The starting design is a 71-residue minibinder that meets its target, an organic solvent tolerance-like N-terminal domain-containing protein from Alphaproteobacteria, with a strand and a helix.

Target sequence: MKQKILLLCLLSSSLVIAKVPPPLRVTADEMTYNDKTKISVAQGKAVATFSNSDGKQILQADSMTAHHNDDDVNGVDALFAKSTTNVPVLFHSPALTATATTCRYDGKTHNIFCSGCVKVTDLKKKDTITGDTATINIQTKMYRVNSIGDNLSEAILHTGPTAHNP

Starting binder: QPPPGRERLYREDGYLVLEFYPGNGYHVVVEVPAKEDDDDDDDLRRFRAGLAMARALLYFFVSLFFFSFFN

The two are predicted to dock like this:
Amino acid sequence: MKQKILLLCLLSSSLVIAKVPPPLRVTADEMTYNDKTKISVAQGKAVATFSNSDGKQILQADSMTAHHNDDDVNGVDALFAKSTTNVPVLFHSPALTATATTCRYDGKTHNIFCSGCVKVTDLKKKDTITGDTATINIQTKMYRVNSIGDNLSEAILHTGPTAHNP
Amino acid sequence: QPPPGRERLYREDGYLVLEFYPGNGYHVVVEVPAKEDDDDDDDLRRFRAGLAMARALLYFFVSLFFFSFFN
Repeated sequence: MKQKILLLCLLSSSLVIAKVPPPLRVTADEMTYNDKTKISVAQGKAVATFSNSDGKQILQADSMTAHHNDDDVNGVDALFAKSTTNVPVLFHSPALTATATTCRYDGKTHNIFCSGCVKVTDLKKKDTITGDTATINIQTKMYRVNSIGDNLSEAILHTGPTAHNP
Repeated sequence: QPPPGRERLYREDGYLVLEFYPGNGYHVVVEVPAKEDDDDDDDLRRFRAGLAMARALLYFFVSLFFFSFFN
């Protein structure tokens, strides 16, 4: 009786164990690193997939360039994603999809600056913002999409928790 | 389960594959198309480049995850 109960508990524990896919997968046509400048490049159909408890995030670009921190091997000063073909820079998560021609992430401020036919879609609210540039802070969740100069690029109205008076 | 910090470099299905565990529990896989005329020194150079790029991307994605967790 006692041994049967213990065995059932062990079997139940085994049934709960699930395999977890690799959290980070990166592919590109070519990768280079310059140890003198601390610049790495993923060139050609660069795709990064990150999986965690929130789901799957994907970053796609024609190229990605990282400026690594000289003093912190795990730190990044800047990460660039660029389109050089008809395929835009694409970021996708369960909550948000964004496309642009170029994006830059500042590793110190956690600001993201995107430019060129920027489109941001909130997948929960199903709201879409378009413009020439965007600024996103991933720490504060503040974002703004703007038109440049005298061009009449439109920001489609959104009701999200955007900054009240940027 | 491979030990922490274990790294593997191999060719599979036309790809040069880099696998490693950067010590924070994440499994990282980097894939680039294999070239038939590449030698071991070329593969090692691409390994180091893949490692550098993966560290940068991991920093970015982990930052996104931690800040989303606080909201």

The binder's third strand pairs with the target's backbone at L24, V26 and A28. Its helix lies across the target's strands, presenting M53, L57, F60, F61 and L64 to a largely hydrophobic surface. All structures and binding outcomes here are computed, not measured. Each variant changes the best binder so far, called the parent.

We begin with A54L/L57K, both in the helix. A54 grazes target L24, while L57 rests against target V26, A48 and M64. The prediction is much looser binding than the parent's, and no reliable pose emerges. Burying a charged lysine among nonpolar groups is a plausible cause, though the larger residue at 54 may contribute.

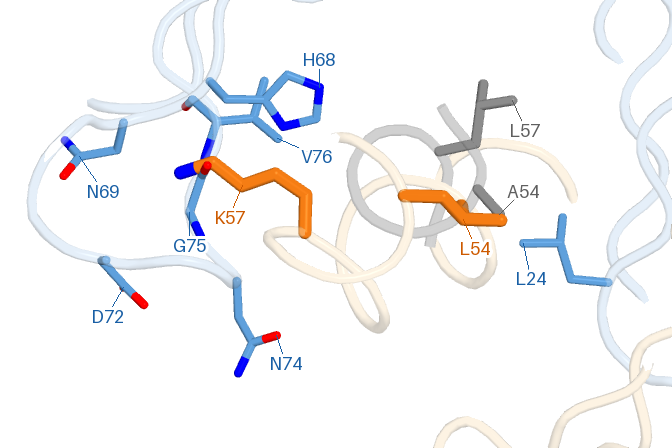
L57K and A54L overlaid on the parent's pose with target L24, H68 and V76, showing old side chains in gray, new ones in orange and target residues in blue. Here and below, any dashes link polar atoms that lie close in one sampled model; the text counts only contacts that most of the models share.

A52V/L57F alters the same leucine and an alanine that touches target Y33 and hydrogen-bonds through its backbone to target H68. The pair appears to impair predicted binding. F57 additionally reaches target L24 and L79, and V52 leans on target H68, but binder Y59 and F65 each lose a contact. The extra bulk may shift the helix.

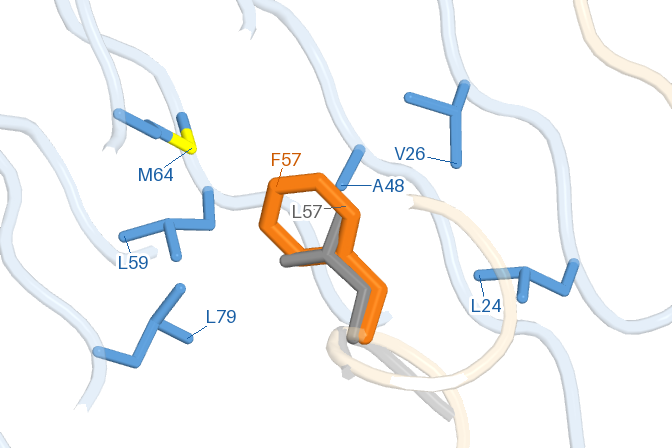
L57F with target L24, V26, A48, M64 and L79.

L57D/Y59E replaces that leucine and a tyrosine that lies against target G75, V76, Y105 and G107, hydrogen-bonding to the G107 backbone. The binder is expected to bind far less tightly, and the model cannot place it with confidence. Carboxylates are costly to strip of water, which probably makes them poor substitutes here.

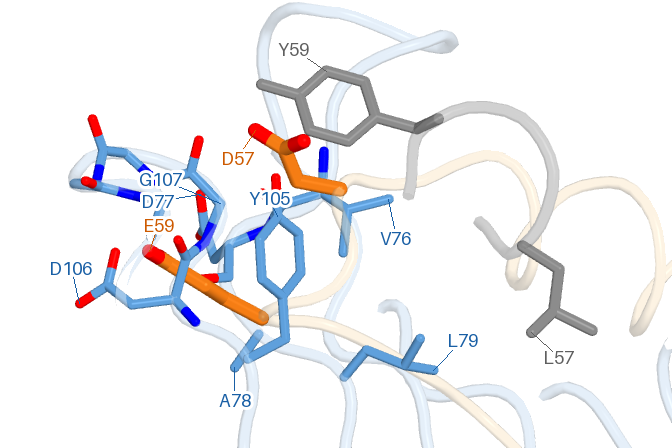
L57D and Y59E overlaid on the parent's pose, with target V76, Y105 and G107.

A54M/A56L enlarges two helix alanines, the first barely reaching target L24 and the second touching target V76. Predicted binding is far weaker, again without a trustworthy pose. Both replacements are hydrophobic, so size is the likelier problem: at least one of these sites may have little spare room.

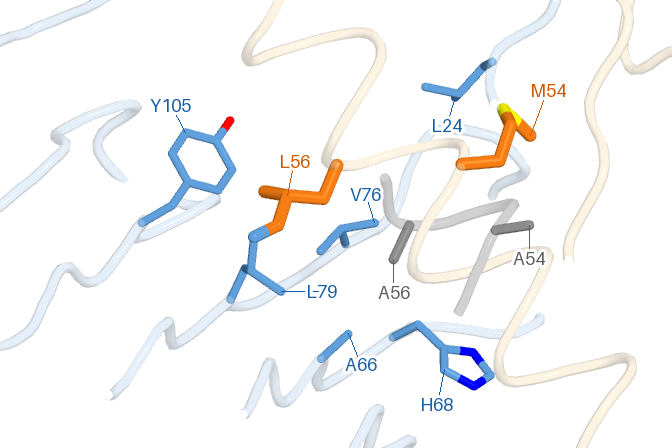
A56L and A54M with target L24, H68, V76 and L79.

V32I/F61M changes a strand valine touching target M31 and a helix phenylalanine touching target L24, A48, F50 and Q57. The pair appears to improve predicted binding and becomes the parent. I32 stays on target M31, while M61 keeps all but target L24. In the binder's tail, F69 now meets target I136 and K141, and F70 meets target L96, although binder Y59 lets go of target G107. A flexible methionine may help the helix settle, or isoleucine may fill its site better.

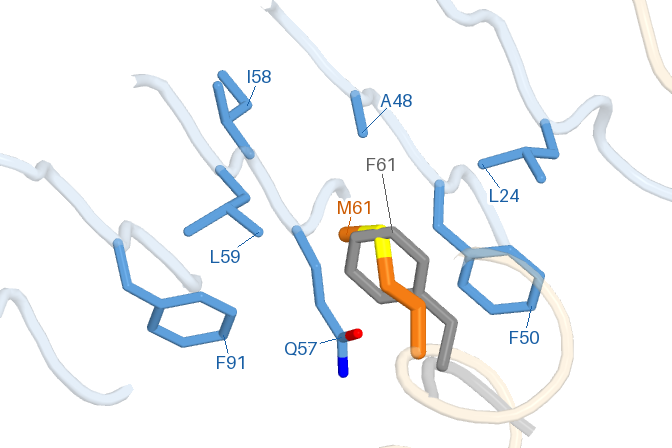
F61M with target L24, A48, F50 and Q57.

A52V/R55G changes the alanine beside target Y33 and an arginine that only brushes target N74. The binder is expected to bind less tightly. V52 adds target H68 and V73, while G55 has no lasting contact. Glycine and branched valine both suit a helix poorly, which could outweigh the added packing.

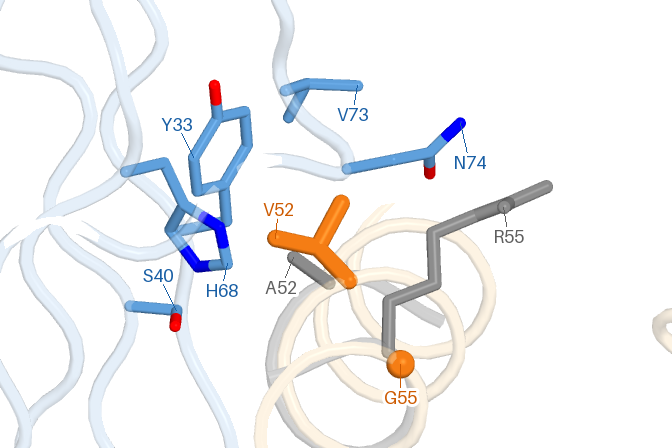
A52V and R55G with target Y33, H68, V73 and N74.

E31K/A49S involves a strand glutamate salt-bridged to target R25 and a helix alanine set against target M31, T32 and Y33. The model suggests a looser binder than the parent. K31 maintains the backbone pairing but loses the salt bridge, and S49 hydrogen-bonds to the backbone of target Y33. Placing a positive charge beside the target's arginine is a likely cost.

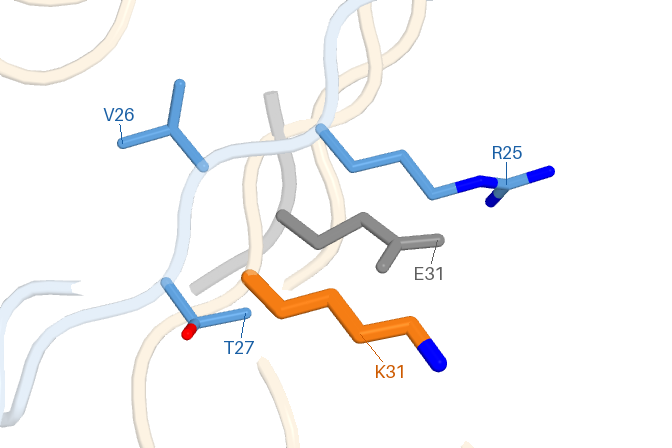
E31K with target R25, V26 and T27.

R46L/A52R swaps a helix arginine salt-bridged to target E30 and, again, the alanine by target Y33. These changes appear to impair predicted binding. R52 lies against target Y33 and H68, L46 hardly reaches target M31, and both binder 46 and K35 lose their bridges to target E30. The lost charge pairs or crowding at 52 could be responsible.

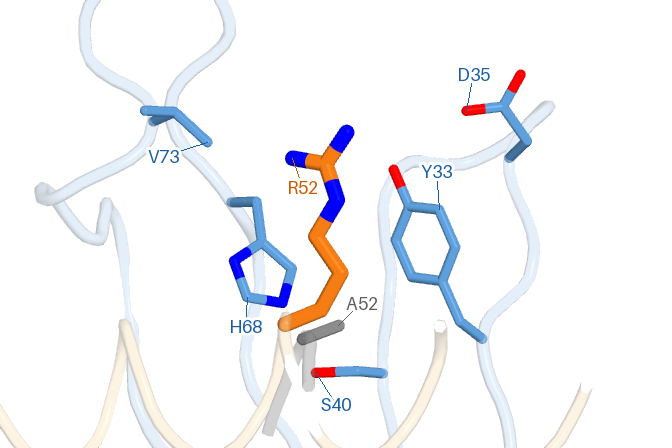
A52R with target Y33, D35 and H68.

Y15K/G50M changes a tyrosine on the second strand, with no stable target contact, and a helix glycine that skims target M31. The binder is expected to bind more tightly, and both changes carry forward. M50 now nestles against target M31, while K15 stays clear of the target. Better packing and a steadier helix are plausible reasons, though K15 could act indirectly. The gain comes even as binder K35 and R46 lose their bridges to target E30, suggesting those are dispensable.

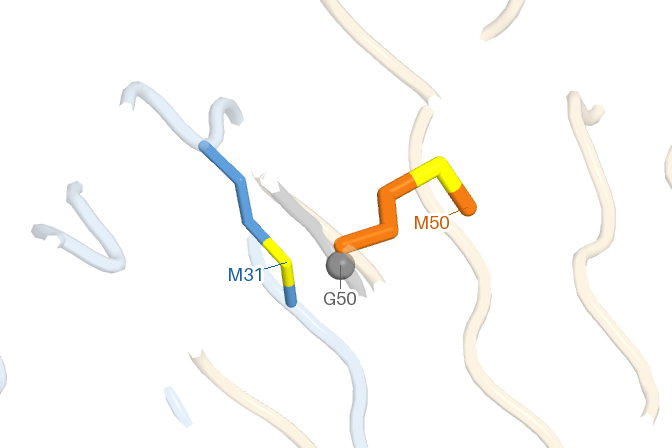
G50M with target M31.

F69W/F70V alters the tail, where F69 touches target K141 and F70 touches target L96. Predicted binding is on par with the parent, which stays. W69 only grazes its partner and V70 makes no steady contact, so these tail interactions probably add little.

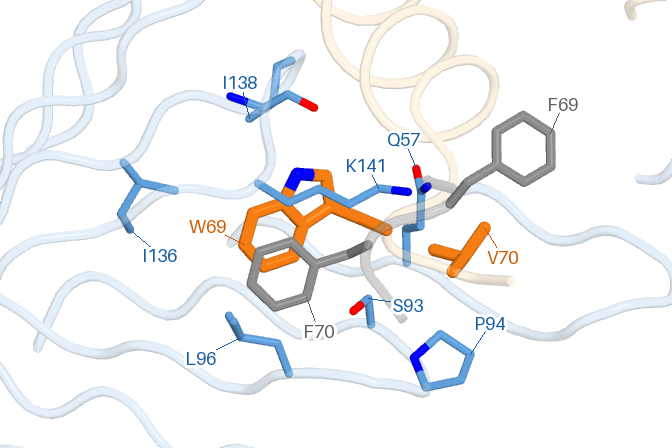
F69W and F70V with target L96, I136 and K141, the parent overlaid on the new pose.

A49H/M53F changes the alanine against target M31, T32 and Y33, and a methionine that contacts target M31, S40, V41, A42 and M64. The pair appears to weaken predicted binding. H49 loses target M31. F53 adds target V26, but binder V30 loses that same residue, and binder L57 loses target M64 and L79. The rings may be displacing well-fitted neighbors.

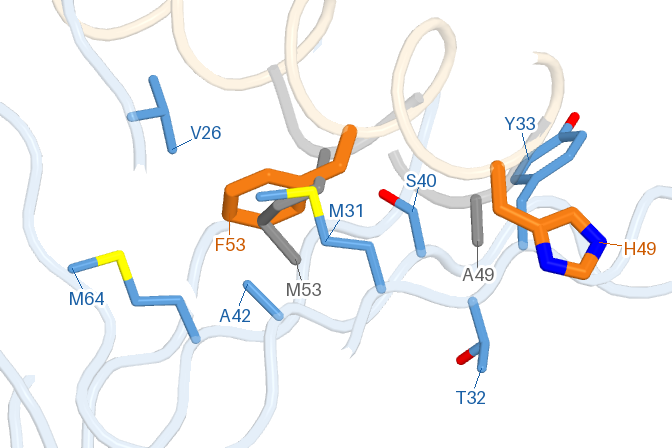
M53F and A49H with target V26, M31, Y33 and M64.

M61Q/N71W replaces the methionine on target A48, F50, Q57 and I58, along with the terminal asparagine, which has no persistent contact. The binder is expected to bind about as tightly, so the parent is kept. Q61 retains only target F50, W71 finds no partner, and binder S63 gains a hydrogen bond to target Y105. Position 61 seems to tolerate a flexible polar side chain despite the thinner packing.

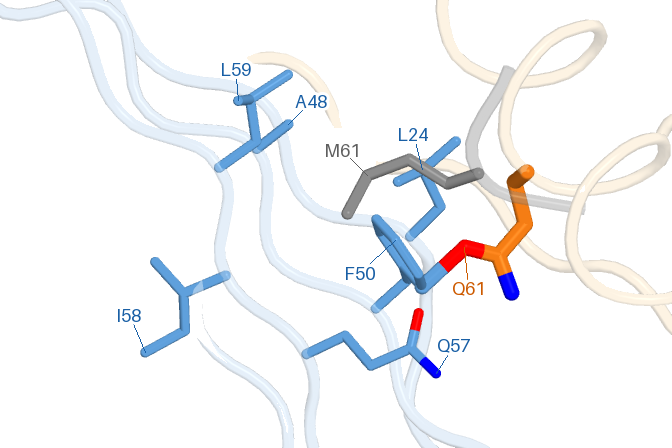
M61Q with target A48, F50, Q57 and I58.

F67T/F70L changes a helix phenylalanine lying on target H110, I138 and Q139, plus the tail residue on target L96. The model puts this binder roughly level with the parent, and neither change is kept. T67 hydrogen-bonds to the backbone of target I138, perhaps offsetting the lost ring, while L70 has no consistent contact.

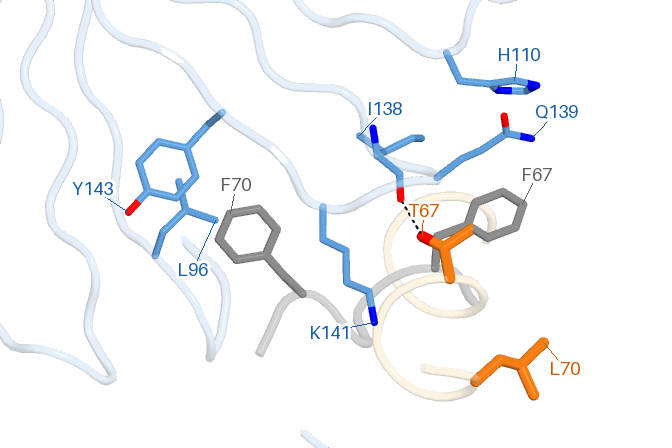
F67T and F70L with target L96, H110, I138 and Q139.

Y26F/V62N changes a loop tyrosine and a helix valine that both touch target F50. It appears to have little effect on predicted binding, leaving the parent in place. F26 keeps target F50 and adds P23, while N62 disengages. Neither the tyrosine's hydroxyl nor the valine's contact seems essential.

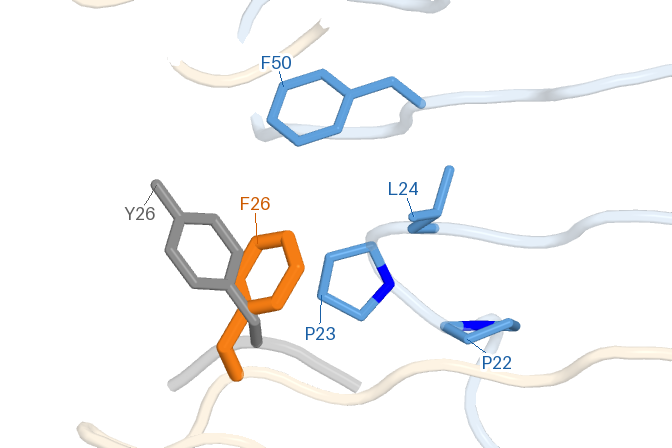
Y26F with target P23 and F50.

G25E/F60Y involves a loop glycine just within reach of target P21 and a helix phenylalanine seated among target L59, L79, Y105 and I112. The binder is expected to bind far less tightly, with no convincing pose. Tyrosine may force a hydroxyl into a nonpolar pocket, or the loop may need glycine's flexibility.

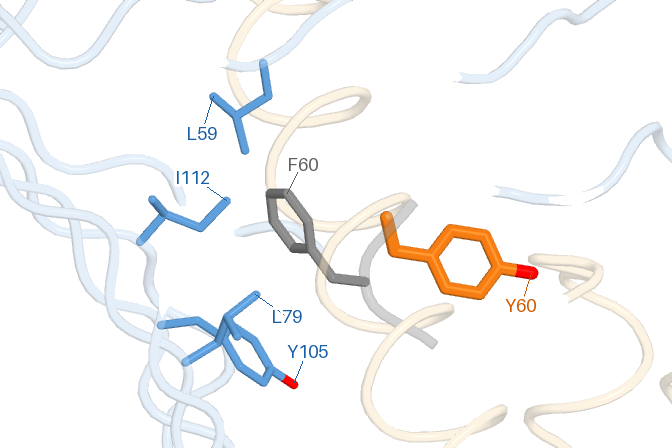
F60Y with target L59, L79, Y105 and I112.

V29R/I32D changes the pairing strand, where V29 makes backbone hydrogen bonds to target L24 and V26, and I32 touches target M31. The prediction is a much looser binder. It adopts a different pose, and neither new residue holds a target contact. Valine and isoleucine favor strands, and replacing them with charges probably disrupts the pairing.

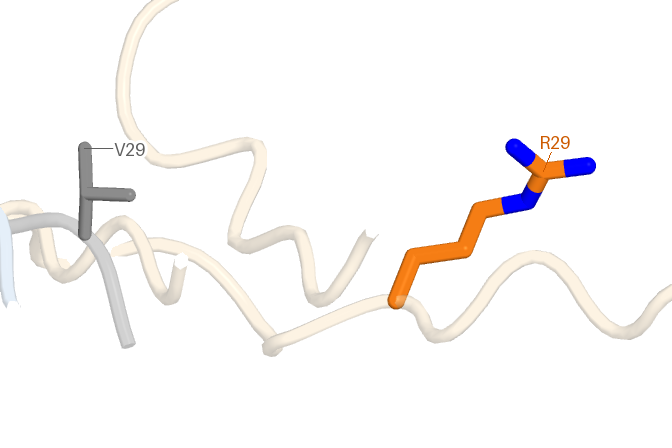
V29R, with the parent overlaid on the new pose and no target residue near enough to draw.

M50G/L64S changes the methionine on target M31 and a helix leucine touching target F91 and I138. The pair appears to impair predicted binding. G50 barely reaches its partner, and S64 keeps only target I138. The salt bridges to target E30 return, but apparently cannot make up for the lost hydrophobic packing.

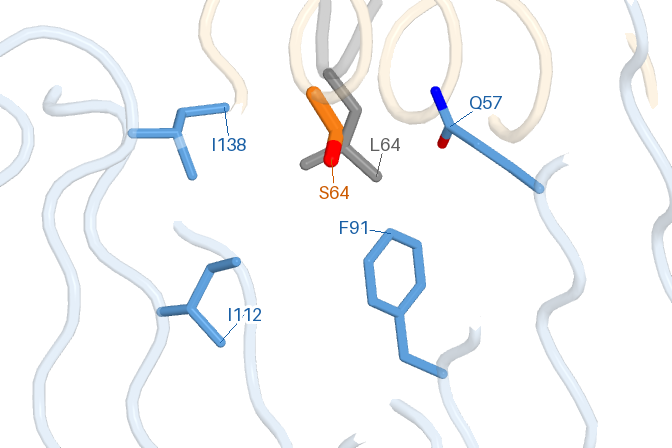
L64S with target F91, I112 and I138.

The best design overall carries Y15K/V32I/G50M/F61M. It has a confidently modelled interface and is predicted to bind far better than the start.

Final binder: QPPPGRERLYREDGKLVLEFYPGNGYHVVVEIPAKEDDDDDDDLRRFRAMLAMARALLYFMVSLFFFSFFN

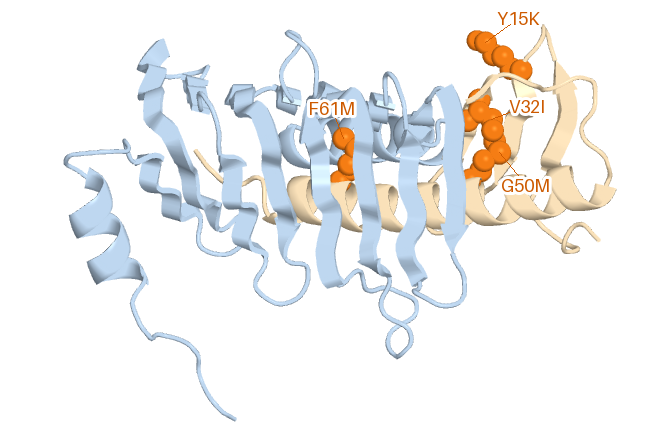
The final complex, with the target in pale blue, the binder in pale orange and side chains that differ from the start as orange spheres.

Because the changes come in pairs, lessons about single positions remain inferences. The predictions favor a binder strand that pairs with target L24, V26 and A28, with strand-forming hydrophobic residues at 29 and 32 and a glutamate at 31 facing target R25. Along the helix, they favor methionines at 50 and 53 around target M31, leucine at 57 against target V26, A48 and M64, tyrosine at 59 by target V76, phenylalanine at 60 against target L79 and I112, and leucine at 64 on target F91. A flexible side chain suits 61, while 62, 67 and the tail seem forgiving.

The predictions also favor keeping binder positions 49, 52, 54 and 56 small. They argue against buried charges, glycines in the helix, and extra bulk that gains contacts at its neighbors' expense.